# Recognising a Surface of Small Side Chains: A Minibinder for Cobalamin Reductase

A surface rich in alanine, valine and threonine offers a partner few large groups to grip, and any asparagine covered along with it needs hydrogen bonds to replace those lost to water. Such was the problem posed by a site on Cob(III)alamin/Cob(II)alamin reductase from Enterobacteriaceae. Every structure and binding effect described here was computed, not measured.

Target sequence: MDTVLVNAAECEPMLKVDQQLMAQQADRLIRGLGYAMTATGAREGIIALKAKYAPAIAALTPRLPEWARLHILPDVYPAGDEVLTIWLATGRRVPPAALPVSVGVVVNNVQTVLNIARAVEQAIR

Starting minibinder, 94 residues: SRRERIRRSLREVEAEIAELDREGGFDDEEARERQRRIFERFLEIAQSIDDDPAEFADAFQAYDVLAQKIDPELRDELTEAFARHVLLQIEANA

This is the structural model for those sequences.
């Protein structure tokens, strides 16, 4: 794997929750991204989120390590499609009927990464 | 190839949880037992991976799909079990 992409651009009933979680738990999210990258062999982490998530952007920006970056997506779609998000964030095109891993990208949502960070750190203790 | 067999097995687990989610039946005992079997199959696949970051990446992506659709009570158990594999893979790659 080359890249772990945290997809925070999905339009779901929980979208406001994800925005709040990123703002409130930015440090944990970045640690979870690091765990995912190490486990999968990825060398870059990307957090893709919409421009309207100002509190999340403000919380994440000063905390980003050298191996991670934000990708700011437009507020207007077609957002929420994994293939489109990967193309916008990386310039890579997932072939028809293929998975993101086929172009070296692992995609996880915000809550998955936070849950992994919590559980991994609990297992270390 | 081995990776293709692992990918196929992971896709089967993803398809099973997606079908159960579409049925909307996570609130009864039968649905929870089906989810537990799906969860256990996923963990067996994850345990069979030989410290290969690429095979582990396939499992990591499948975990994301499964965790989004599984009953919250089982999700905590799944996450704890999978996190032990994540930790082992981190240590192997260090």
């Amino acid at each position: 794997m080359d890249t772990v992409l945290v997809n925070a651009a999905e339009c779901e009933p929980m979208l406001k929750v994800d925005q709040q979680l990123m703002a409130q738990q930015a440090d944990r999210l970045i640690r979870g991204l690091g765990y995912a990258m190490t486990a999968t062999g990825a060398r870059e982490g990307i957090i893709a989120l919409k421009a309207k998530y100002a509190p999340a952007i403000a919380a994440l920006t000063p905390r980003l390590p050298e191996w991670a970056r934000l990708h700011i997506l437009p507020d207007v779609y077609p957002a929420g499609d994994e293939v489109l998000t990967i193309w916008l964030a990386t310039g890579r095109r997932v072939p028809p009927a293929a998975l993101p891993v086929s172009v070296g990208v692992v995609v996880n949502n915000v809550q998955t990464v936070l849950n992994i960070a919590r559980a991994v750190e609990q297992a270390i203790r | 190839s081995r990776r293709e067999r692992i990918r196929r097995s992971l896709r089967e687990v993803e398809a099973e949880i997606a079908e159960l989610d579409r049925e909307g039946g996570f609130d009864d005992e039968e649905a929870r037992e089906r989810q537990r079997r799906i969860f256990e199959r996923f963990l067996e696949i994850a345990q069979s991976i030989d410290d290969d970051p690429a095979e582990f990446a396939d499992a990591f992506q499948a975990y994301d799909v499964l965790a989004q659709k599984i009953d919250p009570e089982l999700r905590d158990e799944l996450t704890e079990a999978f996190a032990r594999h994540v930790l082992l893979q981190i240590e192997a790659n260090a």

The binder approached through its third and fourth helices. Each mutant was built from, and compared with, the parent, meaning the best design up to that point. Target residues are labelled as such; all others belong to the binder.

## F56M and V65T

For F56M with V65T, the predicted binding verdict was favorable. On helix 3, F56 had rested against target A39, whereas methionine only grazed target A39 and T40; position 65 had no lasting contact either way. Nearby, F60 gained target A39 and traded its packing against target N108 for a hydrogen bond from its own backbone, while Q61 lost target V101 and F82 lost target I116. The flexible methionine may have let F60 settle differently, though neither mutation was tested alone. Both were carried forward.

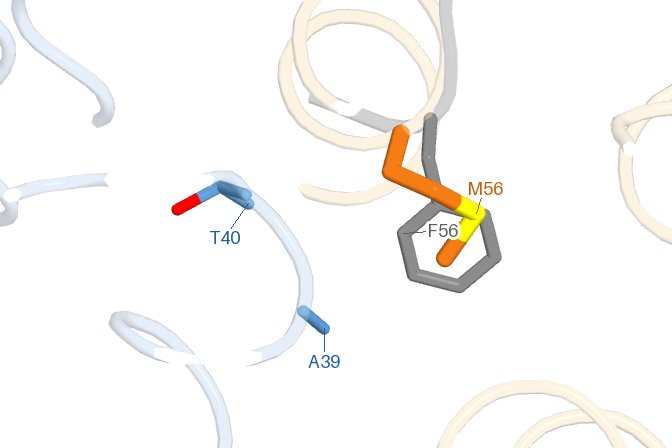
F56M beside target A39 and T40, with the old side chain gray, the new one orange and target residues blue. Here and below, any dashes link polar atoms that lie close in one sampled model; the discussion ignores those that don't recur across predictions.

## D64N and R84P

The predicted call on D64N with R84P was little effect on binding. D64 had lain against target N108 and T112, hydrogen bonding to target T112 and the target N109 backbone. Asparagine, which can also donate hydrogen bonds, kept these and added one to the target V107 backbone. Proline removed a faint helix 4 contact with target A123, and F60 lost its recent gains, perhaps cancelling any benefit. The parent was retained.

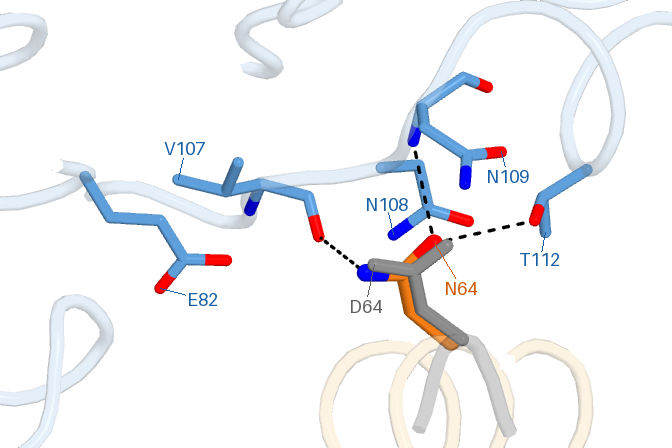
D64N among target E82, V107, N108, N109 and T112.

## R7K and D76W

Mutant R7K/D76W, modelled against the target, showed essentially no change in affinity. On helix 4, D76 gave up its salt bridge with target R118, and tryptophan lay against target R118 and A119 instead, plausibly an even trade. On helix 1, lysine lost R7's glancing contact with target V101. Neither mutation was kept.

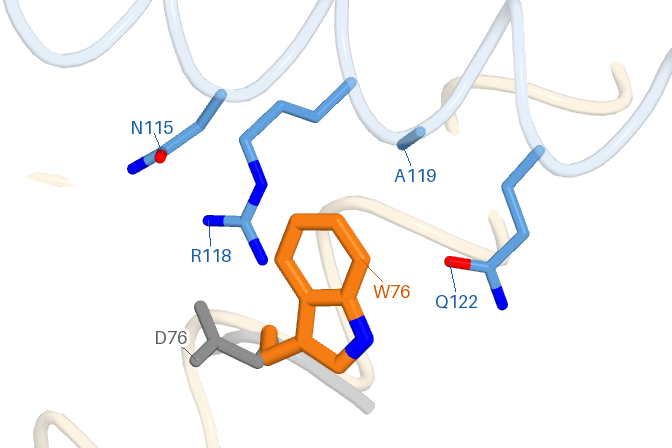
D76W near target N115, R118, A119 and Q122.

## A54E, Q61M and I90V

With A54E, Q61M and I90V in place, predicted binding rose. On helix 3, E54 reached target M1, which alanine had not, and M61 replaced glutamine's hydrogen bond to the target V107 backbone with nonpolar contact against target P100 and V106. On helix 4, the smaller V90 kept target Y35 and T38 but released target A39, against which M56 now settled; L87 also gained target V120. A better hydrophobic fit was a plausible cause, although no single mutation could be credited. This mutant became the parent.

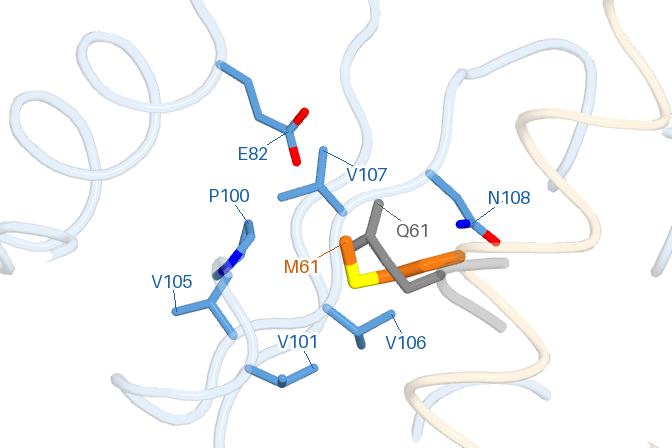
Q61M with surrounding target residues, including P100, V101, V106 and V107.

## D64N and T79S

Following D64N and T79S, the complex showed greatly impaired binding in the prediction. N64 kept the aspartate's contacts, and position 79 on helix 4 still only brushed target A119, so the contacts did not explain the loss. The parent stood.

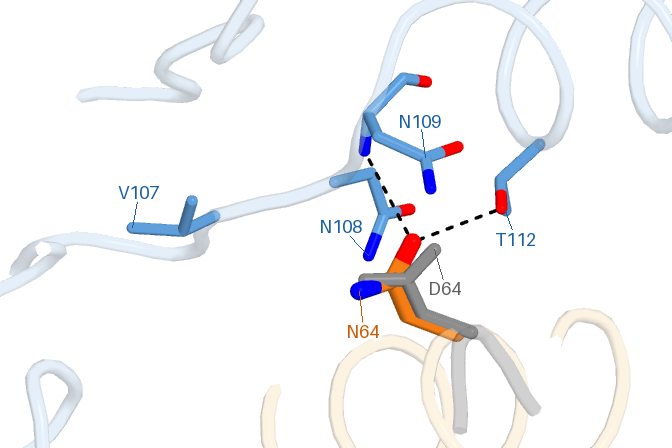
D64N facing target V107, N108, N109 and T112.

## T79S and Q89N

The conclusion on T79S with Q89N was much poorer predicted binding. S79 again skimmed target A119, but N89, a methylene shorter than glutamine, no longer reached from helix 4 to target A39. R11 on helix 1 also lost target L99. Reduced reach may have contributed, though T79S, shared with the previous mutant, was also suspect. Both were discarded.

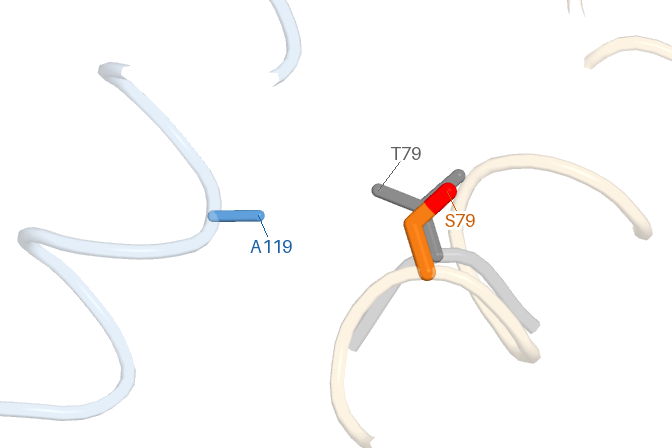
T79S opposite target A119.

## D64N and Q89N

For D64N with Q89N, the computed binding verdict was strongly unfavorable. The mutant could not be placed reliably on the target, so the fate of D64's hydrogen bonds and Q89's contact with target A39 was unknown. Conservative as they looked, the two mutations were not tolerated together, and the parent remained.

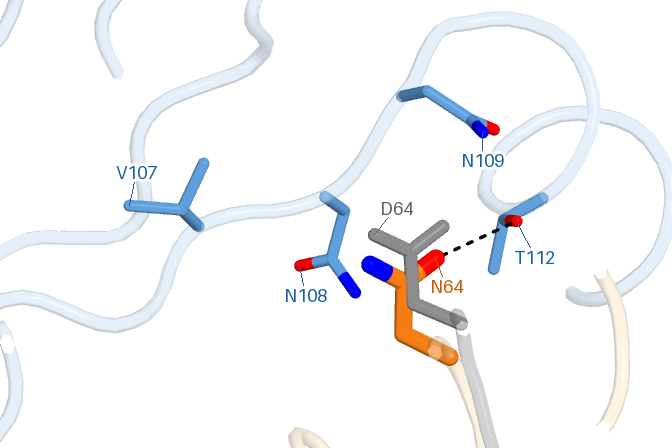
D64N with target V107, N108, N109 and T112.

## D58E and N93R

The prediction for D58E with N93R was that binding scarcely moved. Near the end of helix 4, arginine preserved asparagine's packing against target T38 and its hydrogen bond to that residue's backbone, adding contact with target A39. On helix 3, E58 stayed peripheral, grazing target L99 as well as V101. D64 came close to the like-charged target E82, possibly offsetting any gain. Neither mutation was adopted.

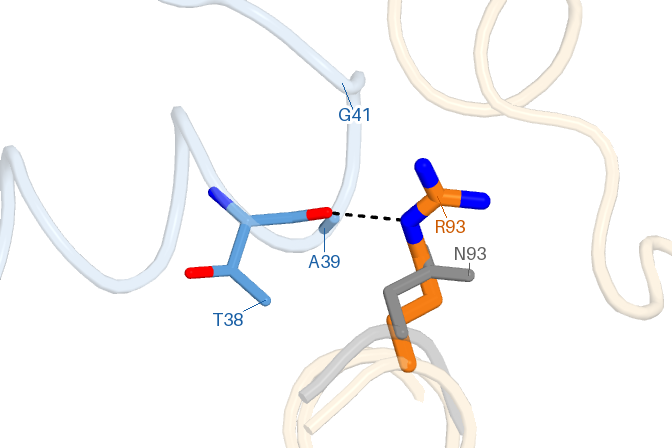
N93R beside target T38, A39 and G41.

## D64N and D76F

Mutant D64N/D76F, assessed against the target, showed a large loss in predicted affinity. It removed both the carboxylate bonded to target N109 and T112 and the one paired with target R118, and no dependable binding geometry emerged. Each charge had been dispensable in separate mutants of an earlier parent, so the combination, the phenylalanine or the newer background may have mattered. The parent was kept.

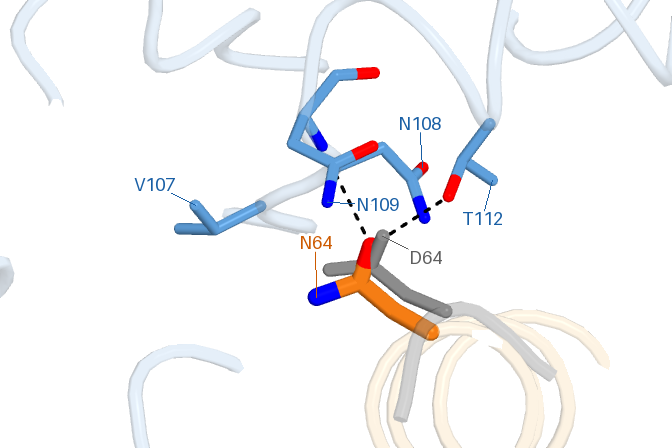
D64N next to target V107, N108, N109 and T112.

## A57L and A83R

With A57L and A83R in place, expected binding fell steeply. A57 on helix 3 had sat against target M1 and T40, and A83 on helix 4 against target A119 and V120. Alanine lets a helix approach closely, so larger groups probably crowded the interface, though the mutant's placement was too uncertain to confirm this. It was set aside.

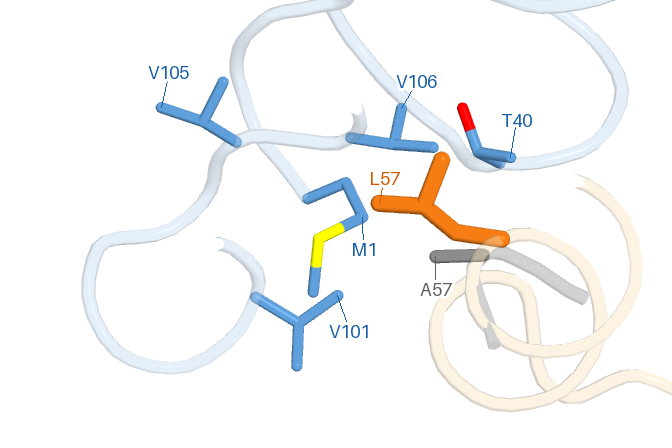
A57L laid onto the parent's pose, near target M1, T40, V101, V105 and V106.

## V86W and V90S

Following V86W and V90S, modelled binding was severely impaired. In the parent's helix 4, V86 met target V120, and V90 met target Y35 and T38. The mutant gave no trustworthy arrangement; tryptophan may have overfilled one site while serine withdrew nonpolar surface from the other. Both valines stayed.

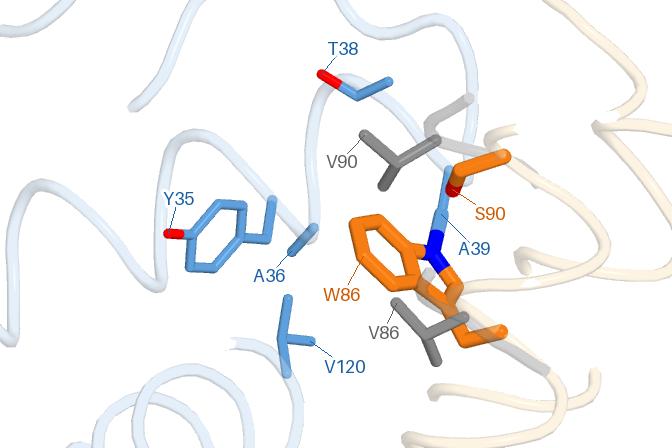
V86W and V90S near target Y35, A36, T38, A39 and V120.

## F60S, D64T and E80L

The upshot of F60S, D64T and E80L was far poorer predicted binding. F60 had spanned target A36, A39, T40 and I116, a helical turn from D64's hydrogen bonds, whereas E80 on helix 4 merely brushed target Q122. With no reliable complex to inspect, loss of the ring and of the D64 carboxylate could only be presumed responsible. The parent was unchanged.

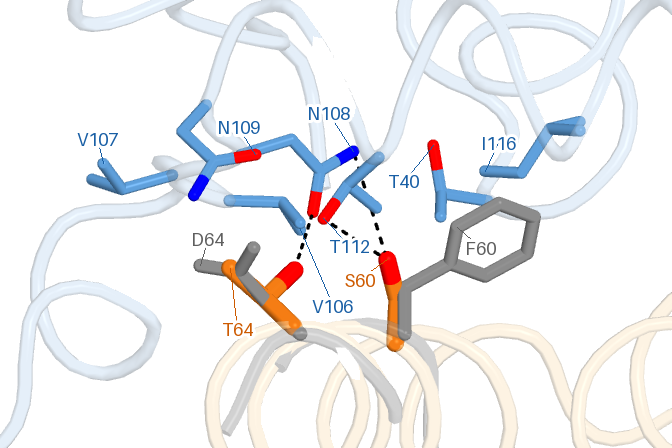
F60S and D64T among target residues including T40, N108, N109, T112 and I116.

## M56Q, D58E and L87N

For M56Q, D58E and L87N, the predicted verdict on binding was heavily unfavorable. L87 on helix 4 had covered target V120, A123 and I124; asparagine hardly reached that patch. Q56 shifted from target A39 to T40, P53 lost target T40, and R11 lost target L99, although E58 now leaned on target V101. As D58E had been tolerated before, placing amides against nonpolar surface seemed the likelier cost. None was retained.

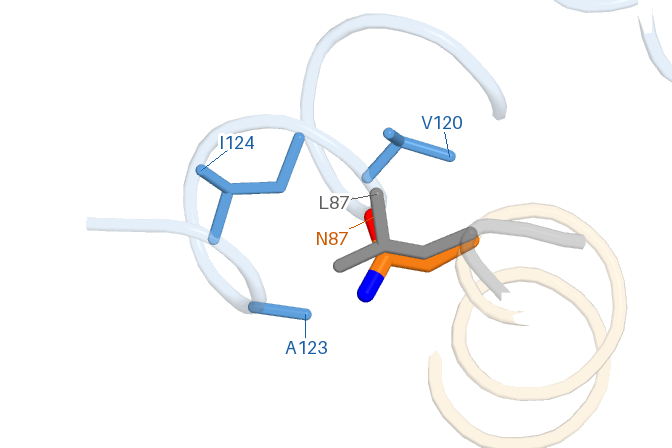
L87N opposite target V120, A123 and I124.

## R84Y and V90Y

The computed call on R84Y with V90Y was sharply reduced binding. Y90 met target Y35 and T38, just as valine had, and Y84 lost only a marginal contact with target A123. Excess bulk at position 90 was conceivable, but the contacts gave no clear explanation. The parent stood.

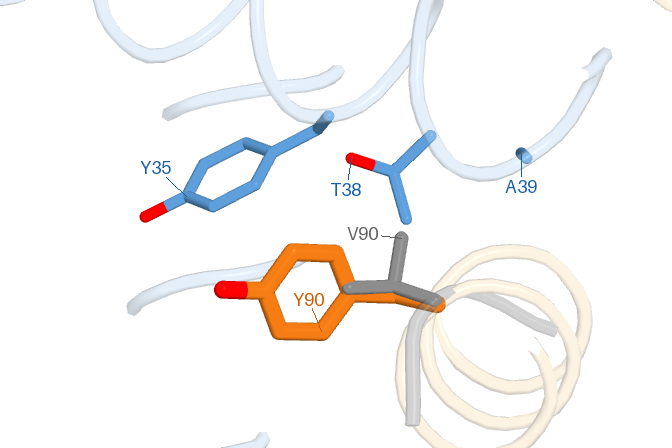
V90Y beside target Y35, T38 and A39.

## E54P and Q89D

Mutant E54P/Q89D, modelled against the target, suffered a large loss in affinity. Proline lost target M1, aspartate lost target A39, and N93 no longer hydrogen bonded to the target T38 backbone. As with Q89N, a shorter side chain apparently could not span the gap, though proline's share could not be separated. Both mutations were dropped.

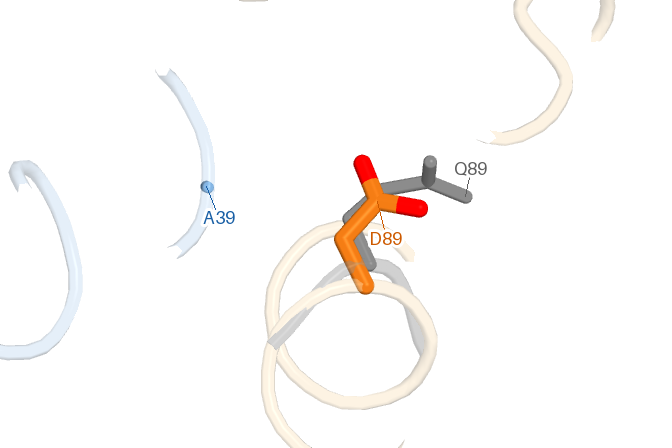
Q89D near target A39.

## L87M and V90L

With L87M and V90L in place, predicted binding dropped far below the parent's. M87 kept target A123 and I124 but lost target V120, while L90 retained valine's partners. Since both positions remained hydrophobic, shape appeared to matter along helix 4. Neither mutation went forward.

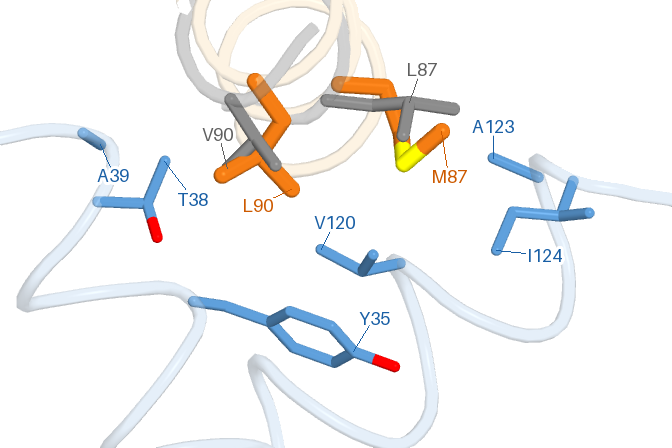
V90L and L87M with target Y35, T38, A39, V120, A123 and I124.

## F60Q, M61Q and V90I

Following F60Q, M61Q and V90I, the complex showed much weaker computed binding. Q60 touched target A36 and V106 and hydrogen bonded to target N108, but abandoned target A39, T40 and I116. Q61 left target P100 and V106 for its former bond to the target V107 backbone, and I90 regained target A39. Hydrogen bonds seemingly did not repay the lost nonpolar burial. The parent was retained.

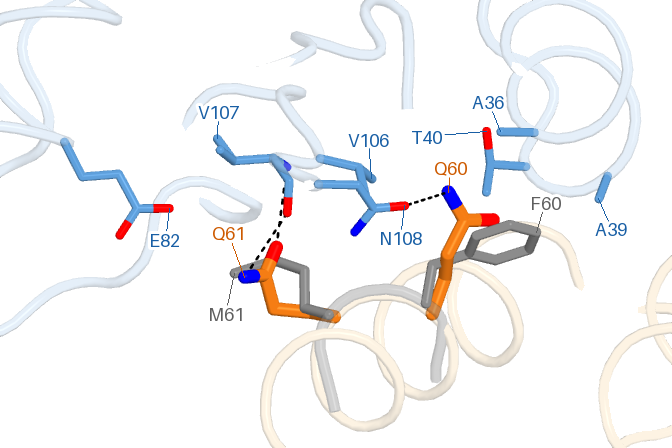
F60Q and M61Q among target residues including A36, A39, T40, V106, V107 and N108.

## E54D and D64S

The conclusion on E54D with D64S was far poorer expected binding. D54 fell short of target M1, and S64 hydrogen bonded to target N108 in place of target N109 and T112. Neighbouring contacts shifted too, with P53 losing target T40 and F60 exchanging target A39 for V106. Shortening these side chains may have unseated helix 3, and neither mutation was kept.

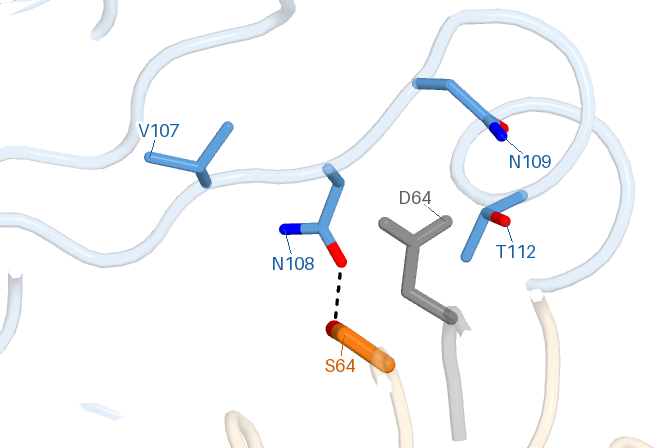
D64S facing target V107, N108, N109 and T112.

## The final design

The best design carried F56M and V65T together with A54E, Q61M and I90V. It was predicted to bind better than the start, with a confidently modelled interface.

Final sequence: SRRERIRRSLREVEAEIAELDREGGFDDEEARERQRRIFERFLEIAQSIDDDPEEMADAFMAYDTLAQKIDPELRDELTEAFARHVLLQVEANA

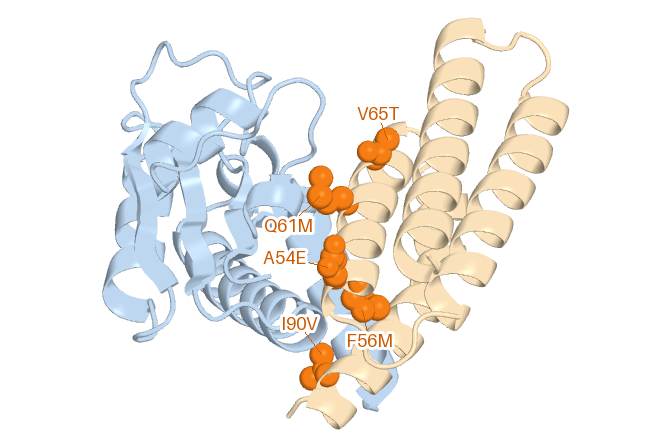
The final complex, with the target pale blue, the binder pale orange and side chains differing from the start as orange spheres.

## What the target asked of a binder

Because mutations always came in groups, preferences at single positions remained inferences. On helix 3, the predictions favored an aromatic F60 bridging target A36, A39, T40 and I116, flanked by flexible, nonpolar M56 and M61, with Y63, never varied, against target T112 and I116. They favored aspartate at 64 for hydrogen bonds to target N109 and T112; asparagine was tolerated only in one early mutant.

On helix 4, they favored branched aliphatic groups of fitting size: V86 against target V120, L87 across target V120, A123 and I124, and V90 against target Y35 and T38. At the margins, E54 and Q89 supplied the length to reach target M1 and A39, respectively, while positions 58, 76 and 93 allowed some variation.

The predictions disfavored combinations that added bulk at A57, A83, V86 or V90, put polar groups at 56, 60 or 87, or shortened the side chains at 54, 64 or 89. Even the mild T79S appeared only in mutants with much weaker predicted binding.